Minibinder design review: glutathione S-transferase

The target is a glutathione S-transferase from Pseudomonadota, possibly a single domain of it.

Target sequence: MLILYQFERTWGNPNLSHFCCKTETYLRMAGIEYAIKTTLPLFAPKGKLPYIKDGNIKLADSRFIIRHLKNRYKDLDEGLNPAEIALSLAMQRLIEEHLFWATMYTRWQYTDVNWQVNKKAIFDVLPPAIRDVAAVIYRYRIRRQIYGHGMGRHKPEEIFELGMQDIDALSACLGDKKYFLGDQPTTLDASAFGFLINTIACPIESPLKEYGLSKENLGDYIDRIKMQYYPDLQ

Starting minibinder: MSKELEEEADEFGRPTRKGAEKIERYLSSSSSSDRRRRRRRRRRRRDDDDDDDDEAEIAAIVDVMEPRLEPLLRKLQREKE

Co-folded model of the target and the binder:
């Protein structure tokens, strides 16, 4: 039995983590049997979460986890032509390496209200004696990462402009299609769903969330995927 | 969580609270750093060095606290797994 290690579910969503949600969504779209183990928040480099155990195999990082799932179980990208594979990769990079950092800014830095929502969701599982200390240490570390990555060096208005451009690209690429590359889900849909639900369907308020909600096709897409692949969360 | 880990968490949390409050105040003020710079638009010779010194002080506090916290979090994680 494959075991997915992730944060505890919250907000009525599969996970507060974009990458955990991407990984679980791939498992569900591919029909792969798995069990969940909830673990404590660790913000180590190399994607401590999500993390899988599959027999004797231990893997972190959603990209390498999905490569394993494709090889051992089911390849959602089977049948895509080279142009579709290239578009999928480019869109996944836009989502995971650019939009992601705008969403991290909204959760860890943008407002005190957002910070309290984020802090509760991540750190309330810890003993009361250390919650506040752990939260502030990791807030400092994450804000340094956002700054070092570059997104955090911009003014708030500029960050939201960049994130809105990412949302525009996603909305336009999806268009009227059921999934990003047609009538069947692919790896891109696992990534897009995991990041979109954690941008526009979570209790972290921002101009980025408002803009994403203005894109009717993105909202419909999220609702369709959640209803079809996460009926246990309805 | 085991009673031993609860006691270990308490022994960490009590002495580090004041350091955590200092970090939190720093993080709250830096989230409005543009407004702070606008309010202080008087000519400021060498004020950039003061911001770097504040960052260095907070980084030093984090460097002391984090190595003590990390082993405790890993014990808690192993117990949950």
């Amino acid at each position: 039995m494959l075991i997915l290690y992730q944060f505890e579910r919250t907000w009525g969503n599969p996970n507060l983590s974009h990458f955990c949600c991407k990984t679980e969504t791939y498992l569900r779209m591919a029909g792969i049997e798995y069990a969940i183990k909830t673990t404590l928040p660790l913000f180590a480099p190399k994607g401590k979460l999500p993390y899988i155990k599959d027999g004797n195999i231990k893997l972190a990082d959603s990209r390498f986890i999905i490569r394993h799932l494709k090889n051992r179980y089911k390849d959602l990208d089977e049948g895509l032509n080279p142009a579709e594979i290239a578009l999928s990769l480019a869109m996944q990079r836009l989502i995971e390496e650019h939009l992601f950092w705008a969403t991290m800014y909204t959760r860890w830095q943008y407002t005190d209200v957002n910070w309290q929502v984020n802090k509760k969701a991540i750190f309330d599982v810890l003993p009361p004696a250390i919650r506040d200390v752990a939260a502030v240490i990791y807030r400092y570390r994450i804000r340094r990462q956002i700054y070092g990555h570059g997104m955090g060096r911009h003014k708030p208005e500029e960050i939201f402009e960049l994130g809105m451009q990412d949302i525009d690209a996603l909305s336009a690429c999806l268009g009227d299609k059921k999934y990003f590359l047609g009538d069947q889900p692919t790896t891109l849909d696992a990534s897009a769903f995991g990041f979109l639900i954690n941008t526009i369907a979570c209790p972290i308020e921002s101009p980025l969330k408002e803009y994403g909600l203005s894109k009717e096709n993105l909202g419909d897409y999220i609702d369709r995927i959640k209803m079809q692949y996460y009926p246990d969360l309805q | 969580m085991s009673k031993e880990l609860e006691e270990e968490a308490d022994e960490f949390g009590r002495p580090t609270r004041k350091g955590a409050e200092k970090i939190e105040r720093y993080l709250s003020s830096s989230s409005s750093s543009d407004r702070r710079r606008r309010r202080r638009r008087r000519r400021r010779r060498r004020d950039d060095d003061d911001d770097d010194d504040d960052e260095a002080e907070i980084a030093a506090i984090v460097d002391v606290m984090e190595p003590r916290l990390e082993p405790l979090l890993r014990k808690l994680q192993r117990e949950k797994e």

All structures here are predicted, and every effect on binding is a computational judgment of the modelled interface, with nothing measured.

1. L69N underperforms the starting design in silico by a wide margin. Leu69, in the binder's third helix, rests against target Ala134, whereas the mutant cannot be placed reliably on the target. Asparagine is similar in size but polar, and its amide probably finds no hydrogen-bond partner on this nonpolar spot.

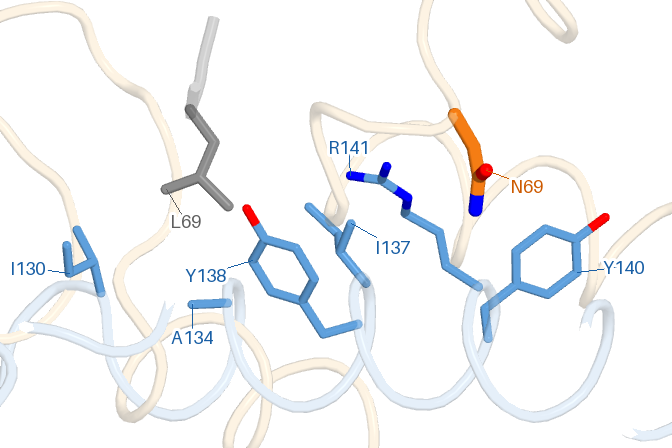
L69N is overlaid on the earlier pose near target Ile130, Ala134 and Ile137, with the old side chain gray, the new one orange and target residues blue. Here and below, any dashes link polar atoms that lie close in one sampled model; the text goes by what most predictions agree on, which may be fewer bonds.

2. With I23M, the mutant badly underperforms in silico. Ile23, in the binder's first helix, lies against target Val136, and no dependable binding mode emerges with methionine. Both side chains are hydrophobic, so the site may need isoleucine's compact, branched shape.

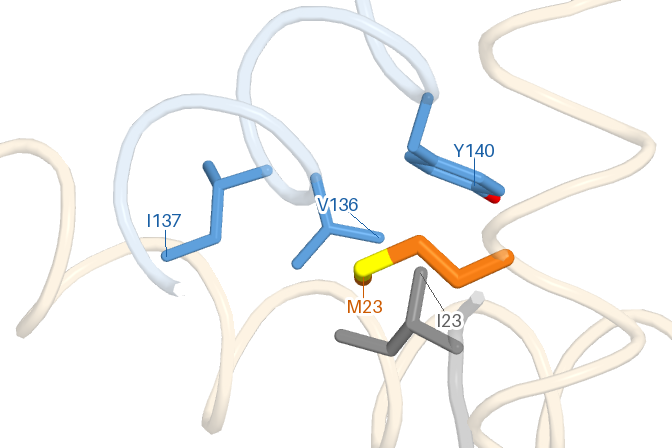
I23M is overlaid on the earlier pose beside target Val136, Ile137 and Tyr140.

3. E24K also underperforms heavily in silico. Binder Glu24 leans on target Val136, but the lysine mutant's position is uncertain. Reversing the charge could be unfavorable on this arginine-rich target helix, though Glu24 forms no salt bridge that would confirm this.

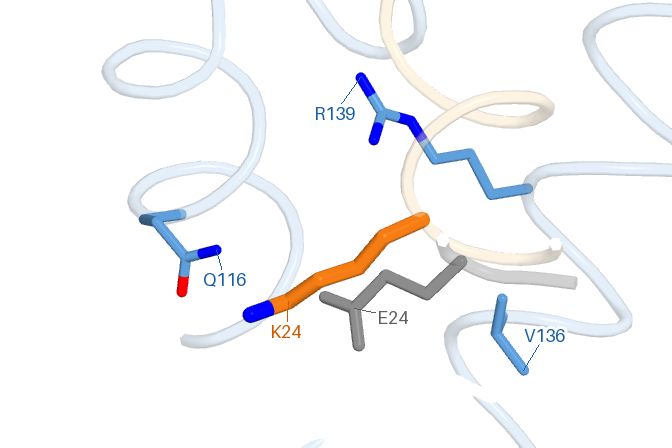
E24K is overlaid on the earlier pose near target Gln116, Val136 and Arg139.

4. Together, A20V and R74A perform on a par with the starting design in silico. In the first helix, Ala20 contacts target Val133, and the larger valine also reaches Asp132 and Val136. In the third, Arg74 grazes target Leu42, while alanine grazes Phe43. Binder Glu24 ends up near target Asp132, a like-charge pairing that may offset the added packing. The effects cannot be separated, and neither replacement is kept.

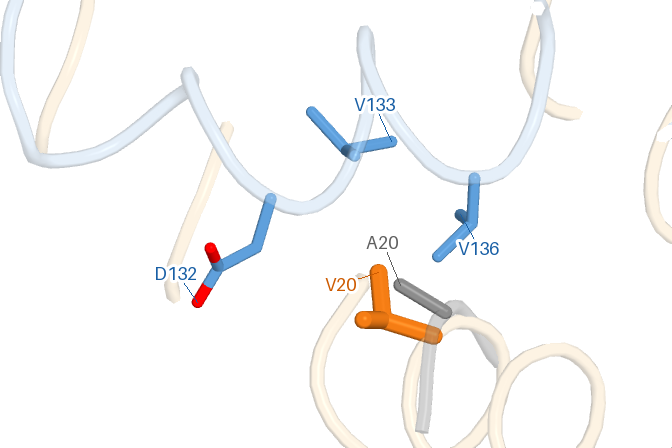
A20V is shown with target Asp132, Val133 and Val136.

5. Q77L underperforms in silico. Gln77, late in the binder's third helix, only brushes target Thr39, Leu40 and Leu42, while leucine settles against Leu40 and Phe43. The added hydrophobic contact does not explain the decline; a polar amide may simply suit this edge of the interface better.

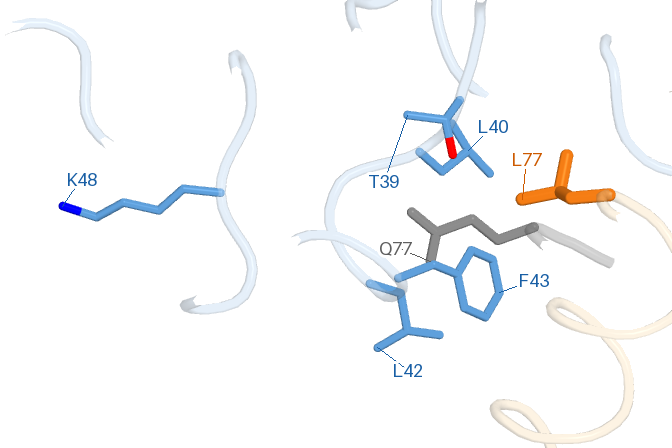
Q77L is shown with target Thr39, Leu40, Leu42 and Phe43.

6. The mutant combining E24M and S28Q underperforms severely in silico. In the starting design, Glu24 meets target Val136 and Ser28 has no consistent partner; the mutant yields no trustworthy complex. Both mutants at position 24 remove the acid, which suggests that it matters, although S28Q could contribute here.

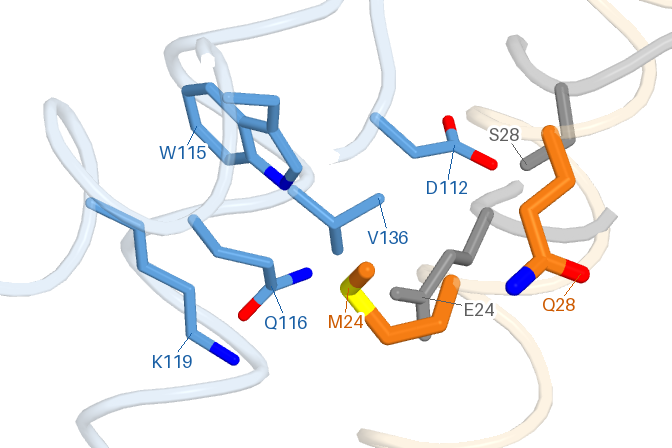
E24M and S28Q are overlaid on the earlier pose near target Trp115, Gln116, Lys119 and Val136.

7. In silico, L27P underperforms by a long way. Binder Leu27 nestles against target Arg139, Tyr140 and Arg143, and its backbone hydrogen-bonds to Arg143. The proline mutant has no well-defined placement. Proline shortens the side chain and lacks the backbone NH that a helix needs, so it probably disturbs both the packing and the end of the first helix.

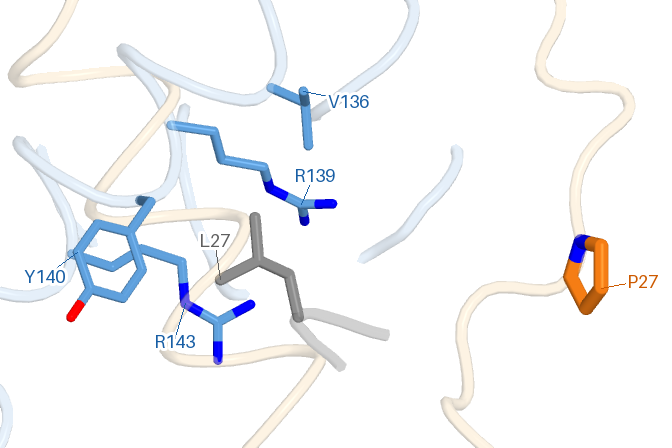
L27P is overlaid on the earlier pose beside target Arg139, Tyr140 and Arg143.

8. S31A makes no appreciable difference in silico and is not kept. Ser31, in the loop after the binder's first helix, skims target Arg143, and alanine skims Gln109 instead. With so little contact, the hydroxyl appears dispensable.

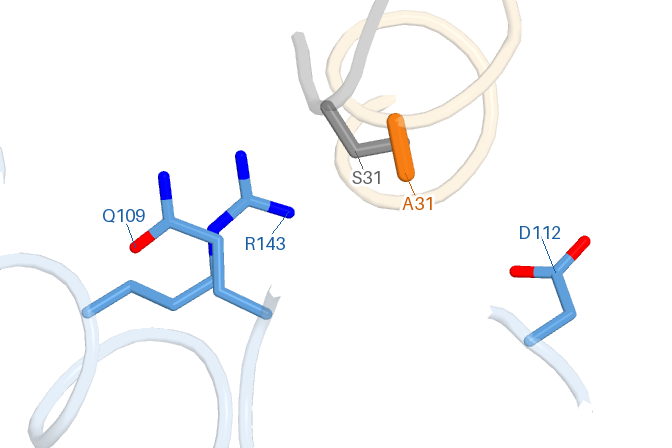
S31A is shown with target Gln109, Asp112 and Arg143.

9. Pairing I58V with Q77H gives a mutant that underperforms in silico. Val58, in the binder's third helix, keeps isoleucine's contact with target Tyr140 but is a methyl group smaller. His77 rests on target Phe43, replacing glutamine's light touch on Thr39, Leu40 and Leu42. Binder Glu70 gains contact with target Leu42, while binder Ala9 leaves target Pro127. Either replacement could be responsible.

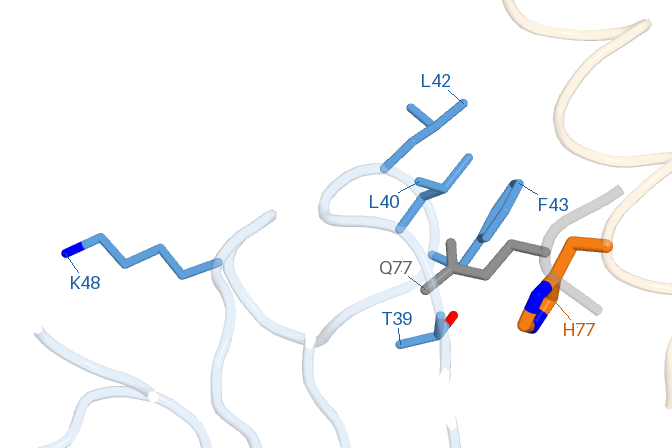
Q77H is shown with target Thr39, Leu40, Leu42 and Phe43.

10. I58F with L73Y underperforms drastically in silico. Binder Ile58 normally meets target Tyr140, and binder Leu73 fits among target Leu42, Leu126 and Tyr138. With aromatic rings at both positions, the binder finds no convincing pose. Crowding is plausible, as is the cost of burying a tyrosine hydroxyl, but neither replacement can be singled out.

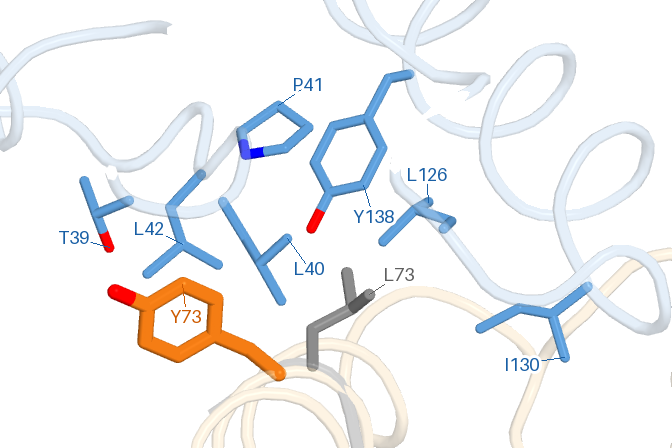
L73Y is overlaid on the earlier pose among target Leu42, Leu126, Ile130 and Tyr138.

11. The E81D mutant is about level with the starting design in silico. The binder's terminal Glu81 lightly touches target Tyr5 and Thr39, and the shorter aspartate has no steady partner. Binder Gln77 now contacts target Thr39 and hydrogen-bonds to the backbone of Leu40, while binder Ala9 loses target Pro127. These shifts may cancel out, and the replacement is dropped.

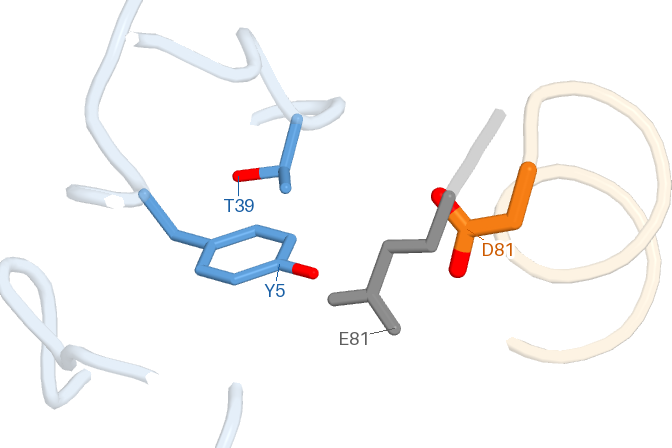
E81D is shown with target Tyr5 and Thr39.

12. G13F sharply underperforms in silico. Gly13, in the binder's first helix, makes only glancing contact with target Ala129 and Ile130. Phenylalanine presses on Ile130 and Val133, but binder Phe12 loses both of those partners. Binder Ala9 shifts from target Pro127 to Ile130, while binder Glu6 reaches Pro127 and Glu70 reaches target Leu42. The new ring appears to displace a neighbor that already fits well.

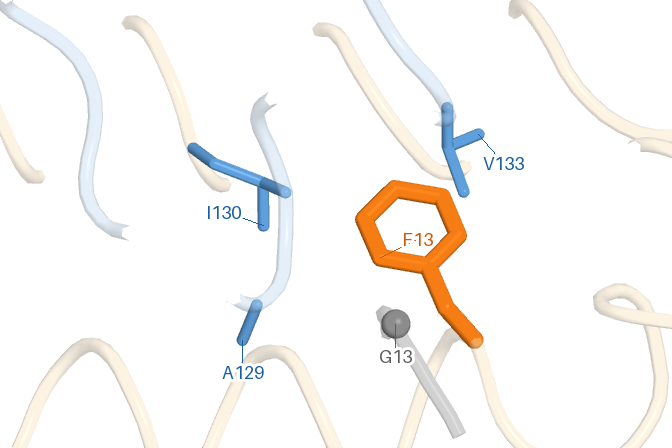
G13F is shown with target Ala129, Ile130 and Val133.

13. A9M outperforms the starting design in silico and becomes the current lead. Ala9, in the binder's first helix, contacts target Pro127; methionine keeps that contact and extends to Ile130. Binder Leu72 gives up its own contact with Ile130. A long, flexible hydrophobic side chain seems well suited to covering this nonpolar target loop.

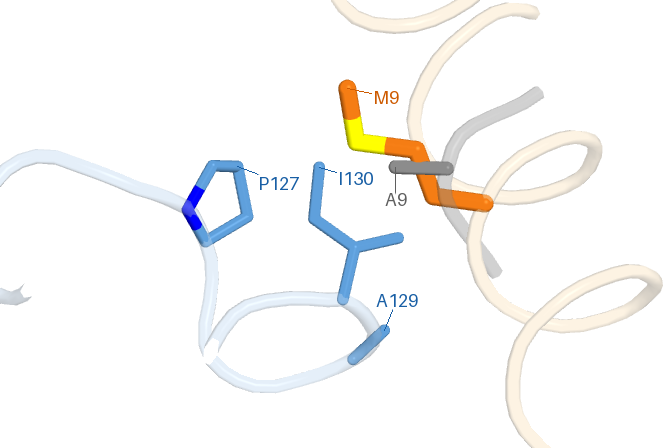
A9M is shown with target Pro127, Ala129 and Ile130.

14. Adding T16S and L76W gives a mutant that outperforms the current lead in silico, and both are carried forward with A9M. Thr16, in the first helix, only grazes target Val133 in the A9M design, whereas the smaller serine sits against it. In the third helix, Leu76 meets target Pro127, and tryptophan spreads across Val125, Leu126 and Pro127. Binder Val62 gains target Arg141 and binder Leu73 gains target Ile130, though binder Gln77 loses a hydrogen bond to target Thr39. Broader coverage of the loop and a closer fit at Val133 could both help, so the credit belongs to the pair.

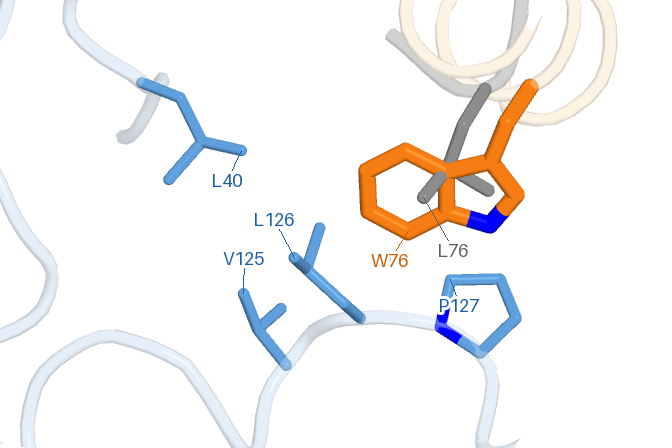
L76W is shown with target Leu40, Val125, Leu126 and Pro127.

15. On its own, I58V greatly underperforms the current lead in silico. Valine still contacts target Tyr140, as isoleucine does, but the far end of the interface loosens. Binder Met1 and Met9 leave target Pro127, and binder Phe12 leaves target Ile130, which binder Leu72 picks up. The smaller side chain may let the binder tilt, and it may also have contributed to the decline in mutant 9.

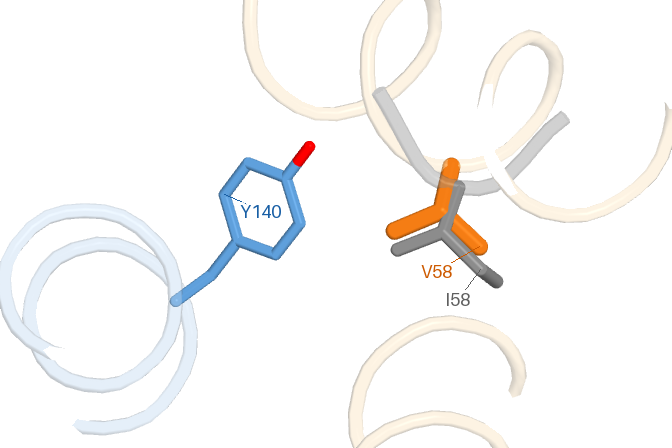
I58V is shown with target Tyr140.

16. A20V, now alone, underperforms the current lead in silico by a large margin. Valine adds target Val136 to alanine's contact with Val133. Binder Leu69 gains target Val133 and Ile137, and binder Leu72 gains target Ile130. However, binder Met1 and Met9 lose target Pro127, and binder Phe12 loses Ile130. Valine is tolerated alongside R74A in mutant 4, so its cost seems to depend on context: here the extra bulk may shift the first helix off the loop that Met9 covers.

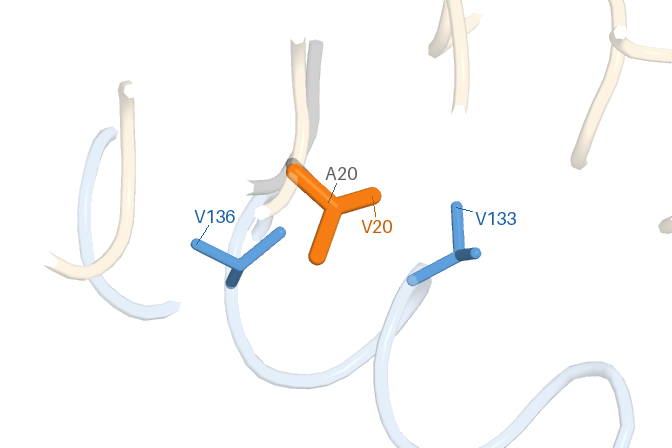
A20V is shown with target Val133 and Val136.

17. D10E roughly matches the current lead in silico and is not adopted. Asp10, in the binder's first helix, brushes target Ala129, and the longer glutamate makes fuller contact with the same charge. Binder Ser32 reaches target Pro156, while binder Val62 loses target Arg141. The position appears to accept either acid.

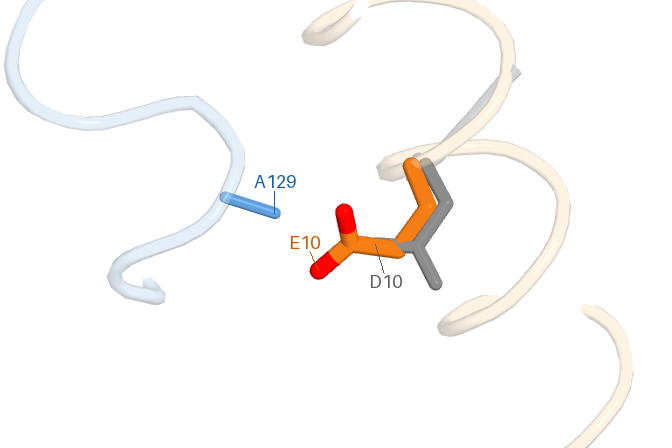
D10E is shown with target Ala129.

18. With E70V, the mutant underperforms the current lead dramatically in silico. Glutamate and valine both contact target Leu42 from the binder's third helix. Binder Trp76 gains target Leu40, but binder Met1 loses target Pro127, and Met9 loses both Pro127 and Ile130. The local contact does not explain this, though valine's branching and lower helix propensity may alter how the helix sits.

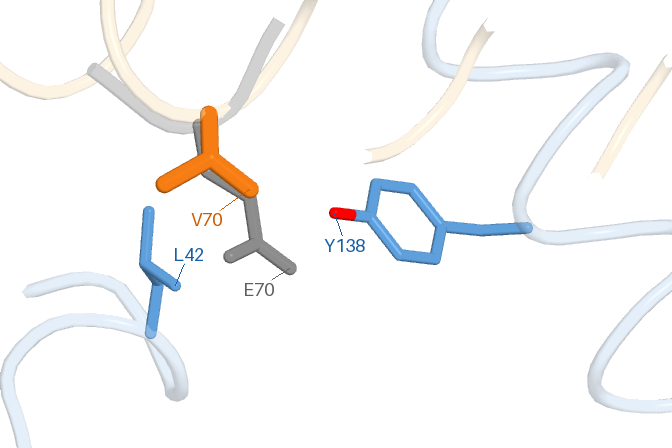
E70V is shown with target Leu42 and Tyr138.

The best design overall is mutant 14, which carries A9M, T16S and L76W. It far outperforms the starting design in silico, and its interface is predicted with confidence.

Final minibinder: MSKELEEEMDEFGRPSRKGAEKIERYLSSSSSSDRRRRRRRRRRRRDDDDDDDDEAEIAAIVDVMEPRLEPLLRKWQREKE

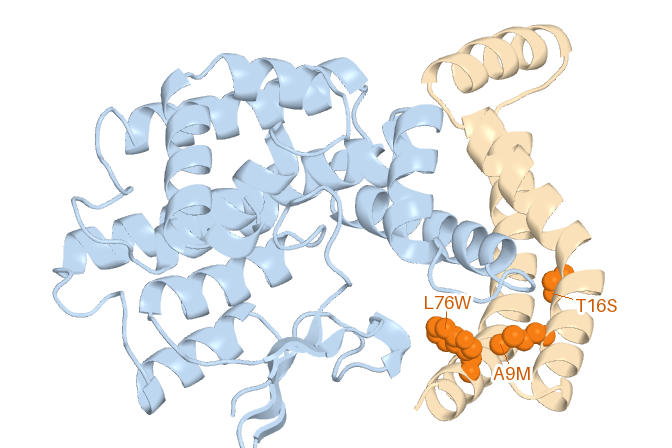
The final complex shows the target in pale blue, the binder in pale orange and the side chains that differ from the start as orange spheres.

The predictions favor a binder that covers the target's hydrophobic loop from Val125 to Ile130 and follows the adjoining helix to Arg144. At the loop, they favor large hydrophobic side chains at binder positions 9, 12 and 76, with Met1 also reaching target Pro127. Trp76 is supported only in combination with Ser16. Along the target helix, the favored design keeps small residues at binder positions 13, 16 and 20, near target Ile130 and Val133. Aliphatic binder side chains supply the rest of the core: Ile23 on Val136, Leu27 and Ile58 on Tyr140, Met65 on Ile137, Leu69 on Ala134, and Leu73 between Leu42 and Leu126.

At the edges, the modelled binder pairs Glu55 with target Arg144, and Asp63 and Glu66 with target Arg141, although no mutant tests these salt bridges. The predictions also favor keeping binder Glu24, Glu70 and Gln77, while positions 10, 31 and 81 tolerate conservative replacements. They disfavor asparagine at 69, methionine at 23, proline at 27, phenylalanine at 13, valine at 58 and, in the final design, valine at 20. Aromatic rings at 58 and 73 together also fare poorly. Extra local contact is a poor guide to predicted binding when it comes at the cost of the first helix's hold on target Pro127 and Ile130.